The target is an HTH cro/C1-type domain-containing protein from bacteria, and the binder is an antibody Fv. All structures and effects on binding described here are computed predictions, not laboratory measurements.

Target sequence: MDRGQRARLIRTTRTKLGLSQGEFANRFHVPVGTLRDWEQARATAPDFAIAYVRVIGQYPEMVAKAVA

Starting design: VH: QVQLVQSGAEVKKPGSSVKVSCKASGGSIRDLIISWVRQAPGQGLEWMGWIVLKYDVTNYAQKFQGRVIITADESSNTAYMELNSLKSEDTAVYYCAKLDYNFDSVDDSKNNKVLDIWGQGTMVTVSS VL: DIVLTQTPLSLPVSLGDQASISCRSSQSLLHYNGNTYLHWYLQKPGQSPKLLIYKASDRFSGVPDRFSGSGSGTDFTLKISRVEAEDLGVYFCSQLVGFTPITFGAGTKLELK

Predicted complex (target, then binder):
């Protein structure tokens, strides 16, 4: 996945959950500035972040509870 | 200024499908978050799901997952809710409503997270 | 899912009475941003729901000041200082503090004695 594809995955996963950038950052412990940079494709989200976002998308309540 | 106008009442047989429309005015459907909420006769309100057309994202309540399809058409400024495999307990008034929320906010303290504008409702009756 | 429990389910009143409606949540509705995402709607006979109070205590545009909302955490109250005929109908509380789904209380019917 290129930078743009990674950005779209992150934004789609977040918005499908019904969360603002601030809410997603707070719930899943992603610095909001980093999240913005990833979603705007100003930086490339690393592989571990993509894996995390995929797990969040599949099991959002479980992940939110586990990382609380 | 945003207004939501829904399609007319429908009578359906069990096992069929219904597709209710919700036409927006005073704003582009692309910039709106449209929720669908139903109310069985004499009952409370039940959220079914929403669409964010801007990002091509839908979210469905677990109860309706697999039976509901929420779509929108930017050219007609209209959202749609289709409910398949209808049963008598699906008899209800179906509402579309606008969520007052900005998914791109970093400072979320200004988000109200509330359904502020509602359509007039569409009665769907499922009977043999 | 967050459960909202409204009491009473039916509230008979005379015009001019004060009315009080309770909504209790199974979880706190306080958001980390300091907002409380509890909302009140009025559904008049034959009409769609209309927003009345949002974020526990804020009146929506055009809502008379005889309506007031209060409460925090899990316990919330809607008060009508002097009931008028136009206030009759069903009142619903609703929440969206975190994840979907949006959930609603079962409703309180405000009706004449």
């Amino acid at each position: 996945m290129d930078r743009g594809q990674r950005a779209r995955l992150i934004r789609t996963t977040r918005t499908k959950l019904g969360l603002s950038q601030g809410e997603f950052a707070n719930r899943f412990h992603v610095p909001v500035g980093t999240l913005r940079d990833w979603e705007q494709a100003r930086a490339t989200a690393p592989d571990f972040a993509i894996a995390y976002v995929r797990v969040i998308g599949q099991y959002p309540e479980m992940v939110a509870k586990a990382v609380a | 200024q945003v207004q939501l106008v829904q399609s007319g009442a429908e009578v359906k047989k069990p096992g069929s499908s219904v597709k209710v429309s919700c036409k927006a005015s005073g704003g582009s459907i692309r910039d709106l978050i449209i929720s669908w909420v139903r109310q069985a006769p004499g009952q409370g309100l039940e959220w079914m799901g929403w669409i964010v057309l801007k990002y091509d994202v839908t979210n469905y309540a677990q109860k309706f997952q697999g039976r509901v399809i929420i779509t929108a058409d930017e050219s007609s400024n209209t959202a749609y809710m289709e409910l398949n495999s209808l049963k008598s307990e699906d008899t209800a008034v179906y509402y579309c409503a606008k969520l007052d929320y900005n998914f791109d906010s970093v400072d979320d303290s200004k988000n109200n997270k509330v359904l502020d504008i509602w359509g007039q409702g569409t009665m769907v009756t499922v009977s043999s | 899912d967050i459960v909202l429990t409204q009491t009473p389910l039916s509230l008979p009143v005379s015009l001019g009475d004060q009315a009080s409606i309770s909504c209790r949540s199974s979880q706190s509705l306080l958001h980390y941003n300091g907002n409380t995402y509890l909302h009140w709607y009025l559904q008049k006979p034959g009409q769609s729901p209309k927003l009345l109070i949002y974020k526990a205590s804020d009146r929506f545009s055009g809502v008379p000041d005889r309506f007031s909302g209060s409460g925090s955490g899990t316990d919330f109250t809607l008060k009508i200082s002097r009931v008028e005929a136009e206030d009759l109908g069903v009142y619903f509380c609703s929440q969206l503090v975190g994840f979907t789904p949006i959930t609603f209380g079962a409703g309180t019917k405000l009706e004449l004695k």

Numbering runs sequentially along each chain. Binder residues are marked VH or VL; unmarked residues are the target's. In the starting design, CDR-H2 lies along the helix bearing R11, T12, T15 and K16. CDR-H3 follows the G18–S20 loop into the next helix and reaches V32 and R36. CDR-L1 meets E23 and N26, while CDR-L3 rests on a partly hydrophobic patch around L17 and L19. Each trial mutates the best design so far, called the parent.

Trial 1 makes VH Y101W/V106H in CDR-H3. VH Y101 hydrogen-bonds to E23 and the backbone of G18 and S20, while VH V106 packs against V32 and R36. Is the pair predicted to help, hurt or be neutral?

It hurts badly, and no reliable pose emerges. Tryptophan may be too bulky beside the target's loop, or histidine too polar for V32, but the two effects cannot be separated.

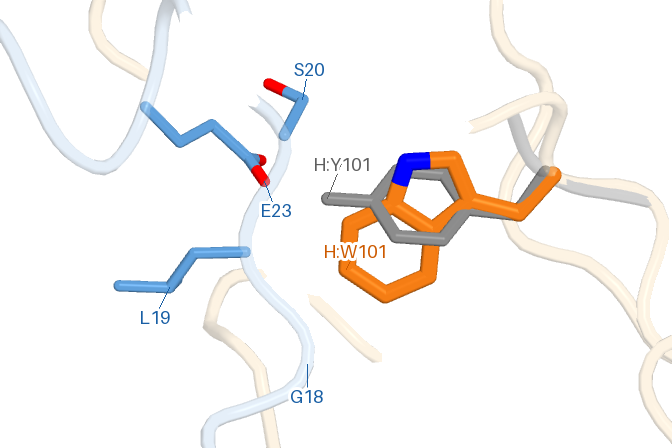
VH Y101W overlaid on the parent's pose near G18, L19, S20 and E23, with the old side chain gray, the new one orange and target residues blue. The close-ups each come from a single predicted structure, whose polar contacts are dashed; the discussion ignores those that don't recur across predictions.

Trial 2 makes VH T58Q/N59D/F103N. In CDR-H2, VH T58 grazes K16 and VH N59 hydrogen-bonds to its backbone; in CDR-H3, VH F103 covers T15 and G18 and makes backbone bonds to R14 and Q21. Will the target be bound less tightly?

No, predicted binding is about the same, and the parent stays. VH Q58 still grazes K16, and VH D59 packs against it without the hydrogen bond. VH N103 loses G18 and Q21 but hydrogen-bonds to T15, so gains and losses may cancel.

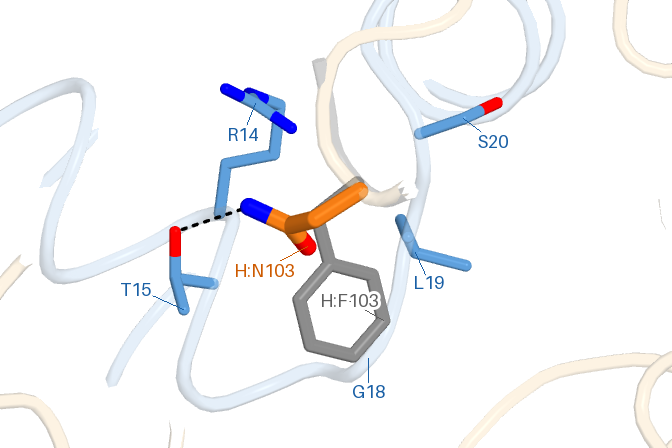
VH F103N with target R14, T15, G18, L19 and S20.

Trial 3 combines VH Y101Q with VL F99Y. VH Y101 bonds to the target's loop and E23, and VL F99, in CDR-L3, contacts L17, L19, R27, F28, P60 and E61. Which binds more tightly, variant or parent?

The variant is predicted to, and it becomes the parent. VH Q101 only brushes the target, so the tyrosine's bonds appear dispensable. VL Y99 keeps every contact except F28, and VL T100 gains a backbone bond with L17. Tyrosine may suit a patch with a hydrophobic floor and charged rim, though either mutation could explain the gain.

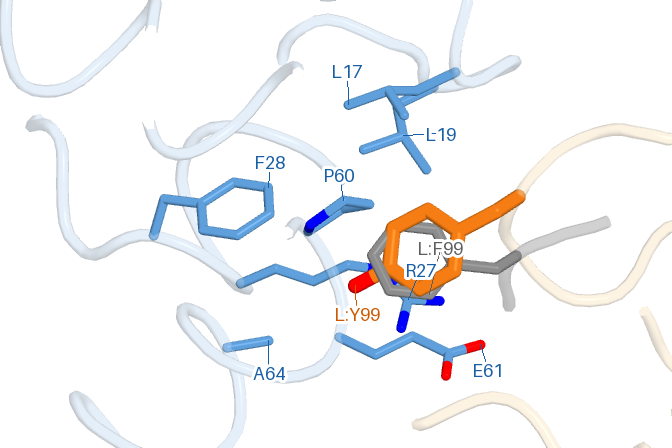
VL F99Y with target L17, L19, R27, F28, P60, E61 and A64.

Trial 4 combines VH V57K/F103M with VL Y99F. VH V57, in CDR-H2, touches T12, VH F103 covers T15, G18 and L19, and VL Y99 fills the L17 patch. Does this improve binding?

No, predicted binding is far worse. VH M103 keeps the old contacts and VH K57 adds T15. VL F99 reaches F28 and A64 but leaves L17, and the VL T100 backbone bond disappears. That shift may be costly, as may a lysine near the positive R11 and K16.

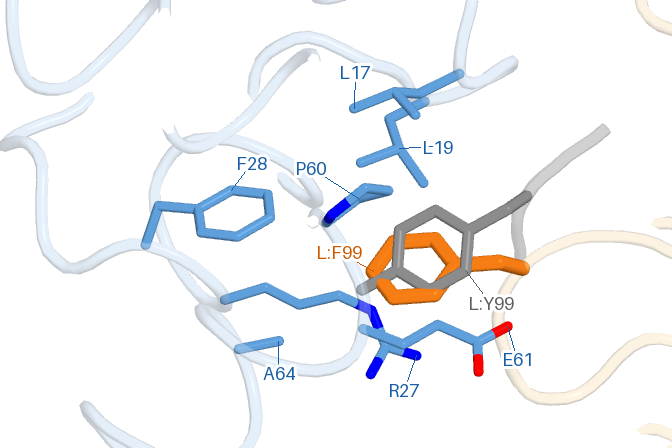
VL Y99F with target L17, L19, R27, F28, P60, E61 and A64.

Trial 5 makes VH Y55K/S105T. VH Y55, in CDR-H2, lies against R11 and T15, and VH S105, in CDR-H3, shares a backbone bond with G22. Helpful, harmful or neutral?

Harmful, by prediction. VH T105 keeps the bond, but its neighbor VH V106 loses R36. VH K55 retains only R11, placing one positive charge beside another. Repulsion there, or crowding by the branched threonine, could be responsible.

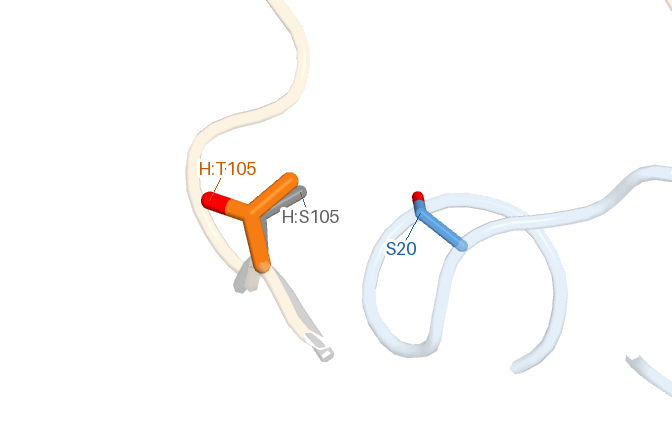
VH S105T with target S20.

Trial 6 makes VH T58V/S105D, changing the residue that grazes K16 and the serine bonded to G22. Does the target end up more loosely held?

Yes, the prediction is for weaker binding. VH V58 remains peripheral, while VH D105 keeps the G22 bond and adds a backbone bond to S20. These contacts do not explain the loss, although an extra negative charge near E23 might.

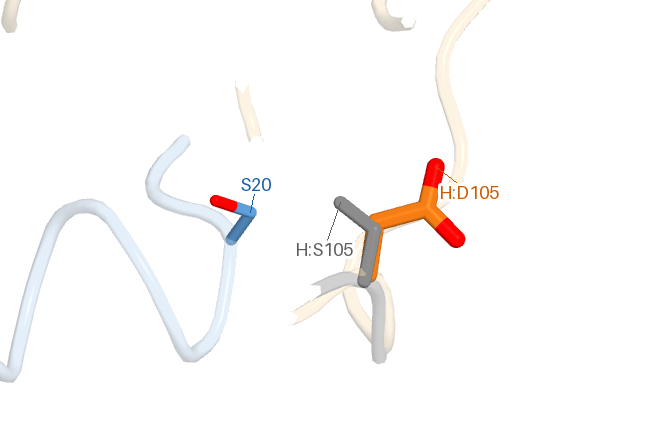
VH S105D with target S20.

Trial 7 makes VL V97A/Y99H in CDR-L3. VL V97 skims E23 and R27, and VL Y99 spans the patch from L17 to E61. Between this variant and the parent, which holds tighter?

The parent does, in the prediction. VL A97 skims only E23, while VL H99 keeps the packing partners and adds hydrogen bonds to R27 and E61. Exposed bonds compete with water and may not repay the loss of hydrophobic bulk.

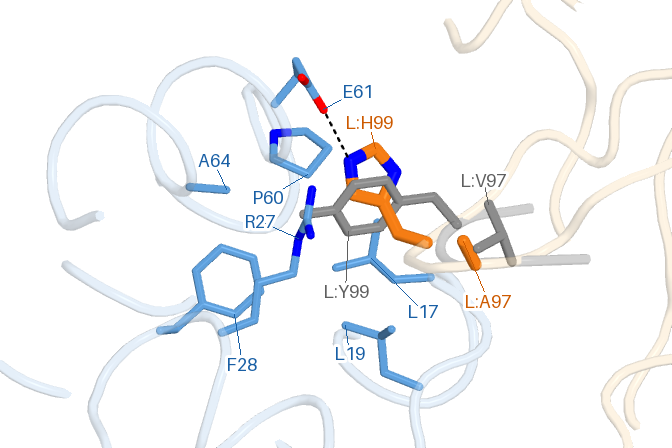
VL V97A/Y99H with target L17, L19, R27, F28, P60, E61 and A64.

Trial 8 makes VH V57N/Q101H/D108Y. VH V57 touches T12, VH Q101 brushes the target's loop, and VH D108, in CDR-H3, rests against E23. Is binding improved?

No, it is predicted to be much worse, with no dependable pose. Two rings introduced near E23 could crowd CDR-H3, but there are no trustworthy contacts to confirm this.

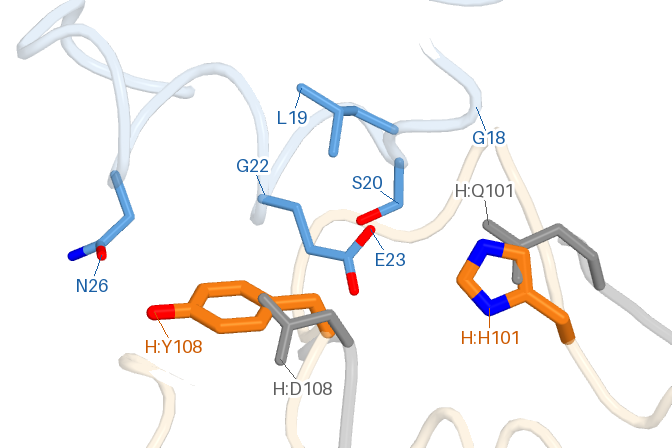
VH Q101H/D108Y with target G18, L19, S20, G22, E23 and N26.

Trial 9 combines VH N111T with VL H31D/Y99I. VH N111, in CDR-H3, grazes S20; VL H31, in CDR-L1, hydrogen-bonds to E23; and VL Y99 covers the L17 patch. Does the set help, hurt or change nothing?

It hurts predicted binding. VH T111 only skims E23, and VL I99 loses R27. VL D31 forms a salt bridge with R27 but replaces the bond to E23 with a like-charge encounter, probably a poor exchange.

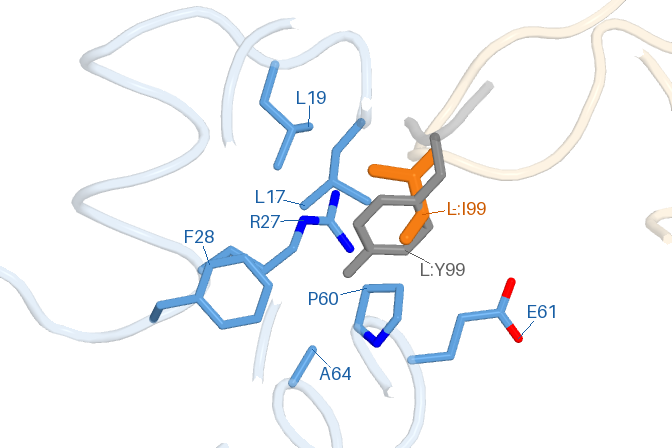
VL Y99I with target L17, L19, R27, F28, P60, E61 and A64.

Trial 10 makes VH L53T/V57I/N59T, all in CDR-H2. VH L53 has no consistent target contact, VH V57 touches T12, and VH N59 lies against K16 and bonds to its backbone. Will the grip on the target weaken?

No, it is predicted to tighten, and this variant becomes the parent. VH T53 still makes no steady contact, while VH I57 reaches R11 as well as T12. VH T59 keeps only the packing on K16, but the VH T58 backbone gains a bond to that residue. Although VH Y55 loses T15, the three mutations together may seat the loop better along the helix.

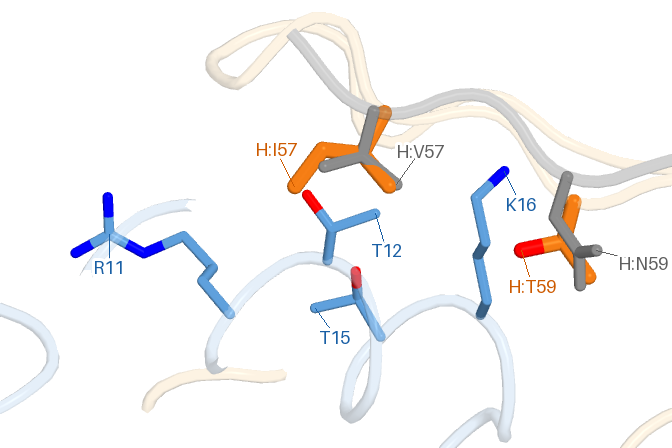
VH V57I/N59T with target R11, T12, T15 and K16.

Trial 11 combines VH N111L with VL G98T. VH N111 grazes S20, and VL G98, in CDR-L3, lies loosely beside L17, G18, L19 and R27. Which is the tighter binder, parent or variant?

The variant, by prediction, so both mutations are carried forward. VH L111 packs against E23 and VL T98 against R27, while VL Y32 lets go of E23. Both new side chains plausibly fill spare room beside the carbon stems of charged residues.

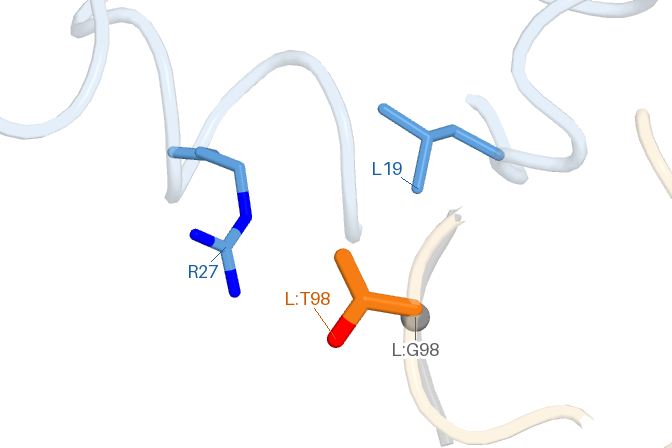
VL G98T with target L19 and R27.

Trial 12 makes VH Y55N/V106L/D108G. These positions rest on R11, on V32 and R36, and on E23, respectively. Do the mutations strengthen binding?

No, predicted binding falls sharply, and the pose shifts. VH N55 moves to G18, S20 and E23, VH L106 to R27, and VH G108 toward E61. VH S105 loses its backbone bonds with Q21 and G22. Glycine may loosen CDR-H3, though either other mutation could contribute.

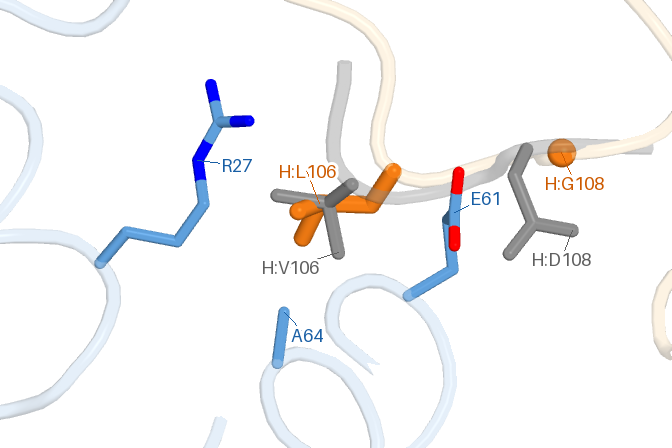
VH V106L/D108G, with the parent overlaid on the new pose, near target R27, E61 and A64.

Trial 13 makes VH D108K/K113I in CDR-H3. VH D108 lies against E23, and VH K113 forms a salt bridge with it. How does the pair rate: helpful, harmful or neutral?

Very harmful in the prediction, with no credible pose. A new lysine near E23 sounds attractive, but the established salt bridge is removed, and the aspartate may have a role in shaping the loop.

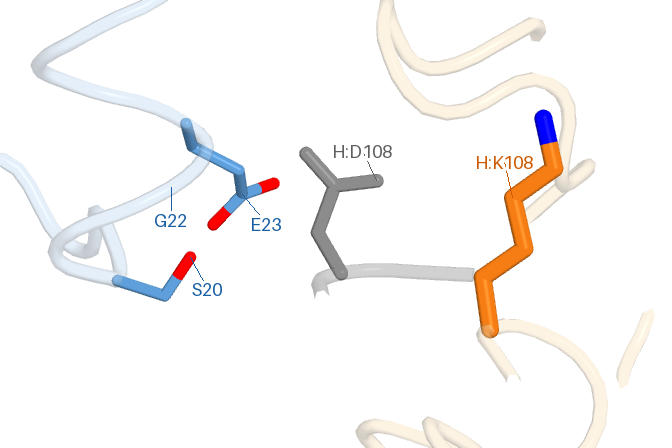
VH D108K overlaid on the parent's pose near target S20, G22 and E23.

Trial 14 makes VH F103T/D108R. VH F103 covers T15, G18 and L19, and VH D108 sits against E23. Is the target bound less tightly afterward?

Yes, far less tightly by prediction, and no pose can be trusted. Since VH F103N is tolerated in trial 2, losing the ring is an incomplete explanation. Suspicion falls on VH D108, whose replacements all accompany large losses, though it is never changed alone.

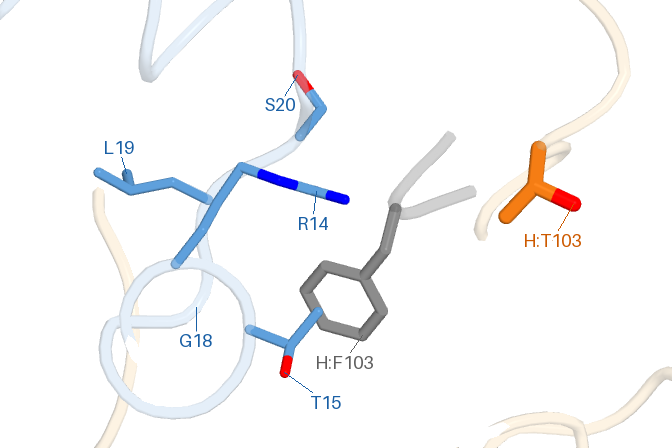
VH F103T overlaid on the parent's pose near target R14, T15, G18, L19 and S20.

Trial 15 makes VH D104S/K113R in CDR-H3. VH D104 forms a salt bridge with R14 while sitting near the like-charged E39, and VH K113 pairs with E23. Does the variant or the parent bind more tightly?

The parent is predicted to. VH R113 keeps the E23 bridge and adds a bond to the G18 backbone, while VH S104 makes a backbone bond to R36 but loses R14. That salt bridge probably outweighs the repulsion from E39.

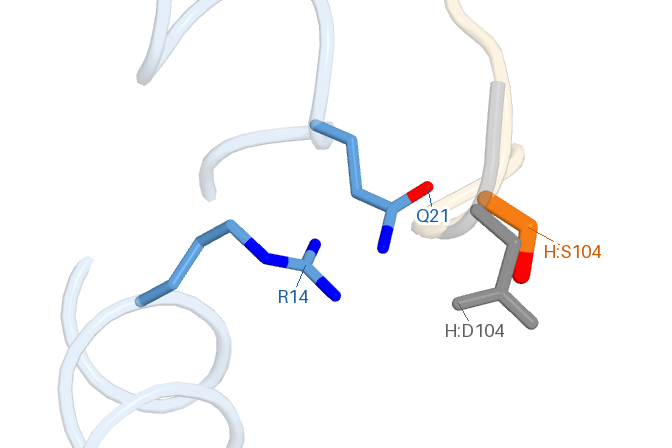
VH D104S with target R14 and Q21.

The best design overall comes from trial 11. It carries VH L53T/V57I/N59T/Y101Q/N111L and VL G98T/F99Y, has a confidently modelled interface, and is predicted to bind far better than the start.

Final design: VH: QVQLVQSGAEVKKPGSSVKVSCKASGGSIRDLIISWVRQAPGQGLEWMGWIVTKYDITTYAQKFQGRVIITADESSNTAYMELNSLKSEDTAVYYCAKLDQNFDSVDDSKLNKVLDIWGQGTMVTVSS VL: DIVLTQTPLSLPVSLGDQASISCRSSQSLLHYNGNTYLHWYLQKPGQSPKLLIYKASDRFSGVPDRFSGSGSGTDFTLKISRVEAEDLGVYFCSQLVTYTPITFGAGTKLELK

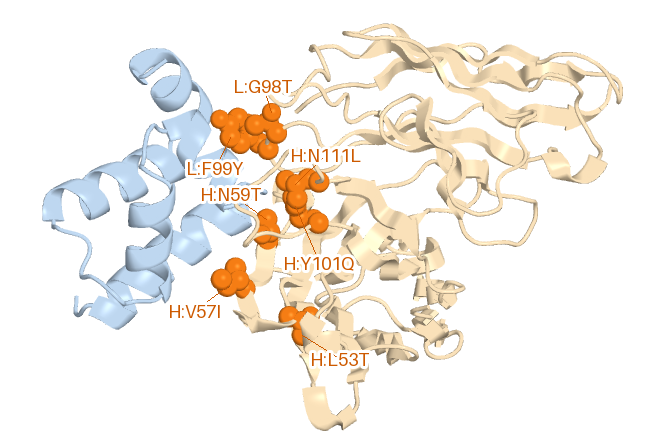
The final complex, with the target pale blue, the binder pale orange and side chains that differ from the start as orange spheres.

What does this target want from a binder? Because the mutations come in groups, single-position preferences are inferences. The predictions favor a CDR-H3 whose backbone bonds to R14, Q21 and G22 through VH F103 and a small VH S105, with VH V106 against V32 and R36. They favor an acid at VH 104 for R14, and a positive VH K113 and hydrogen-bonding VL H31 for E23. VH D108 seems worth keeping despite its charge.

Around this core, the predictions favor tyrosine at VL 99 on the L17 and L19 patch, VH Y55 against R11, and glutamine at VH 101. Modest, uncharged side chains complete the packing: VH I57 and T59 along the helix from R11 to K16, VH L111 on E23 and VL T98 on R27. They disfavor lysines near R11, new acids near E23, and giving up the R14 salt bridge or aromatic bulk at VL 99 for extra hydrogen bonds.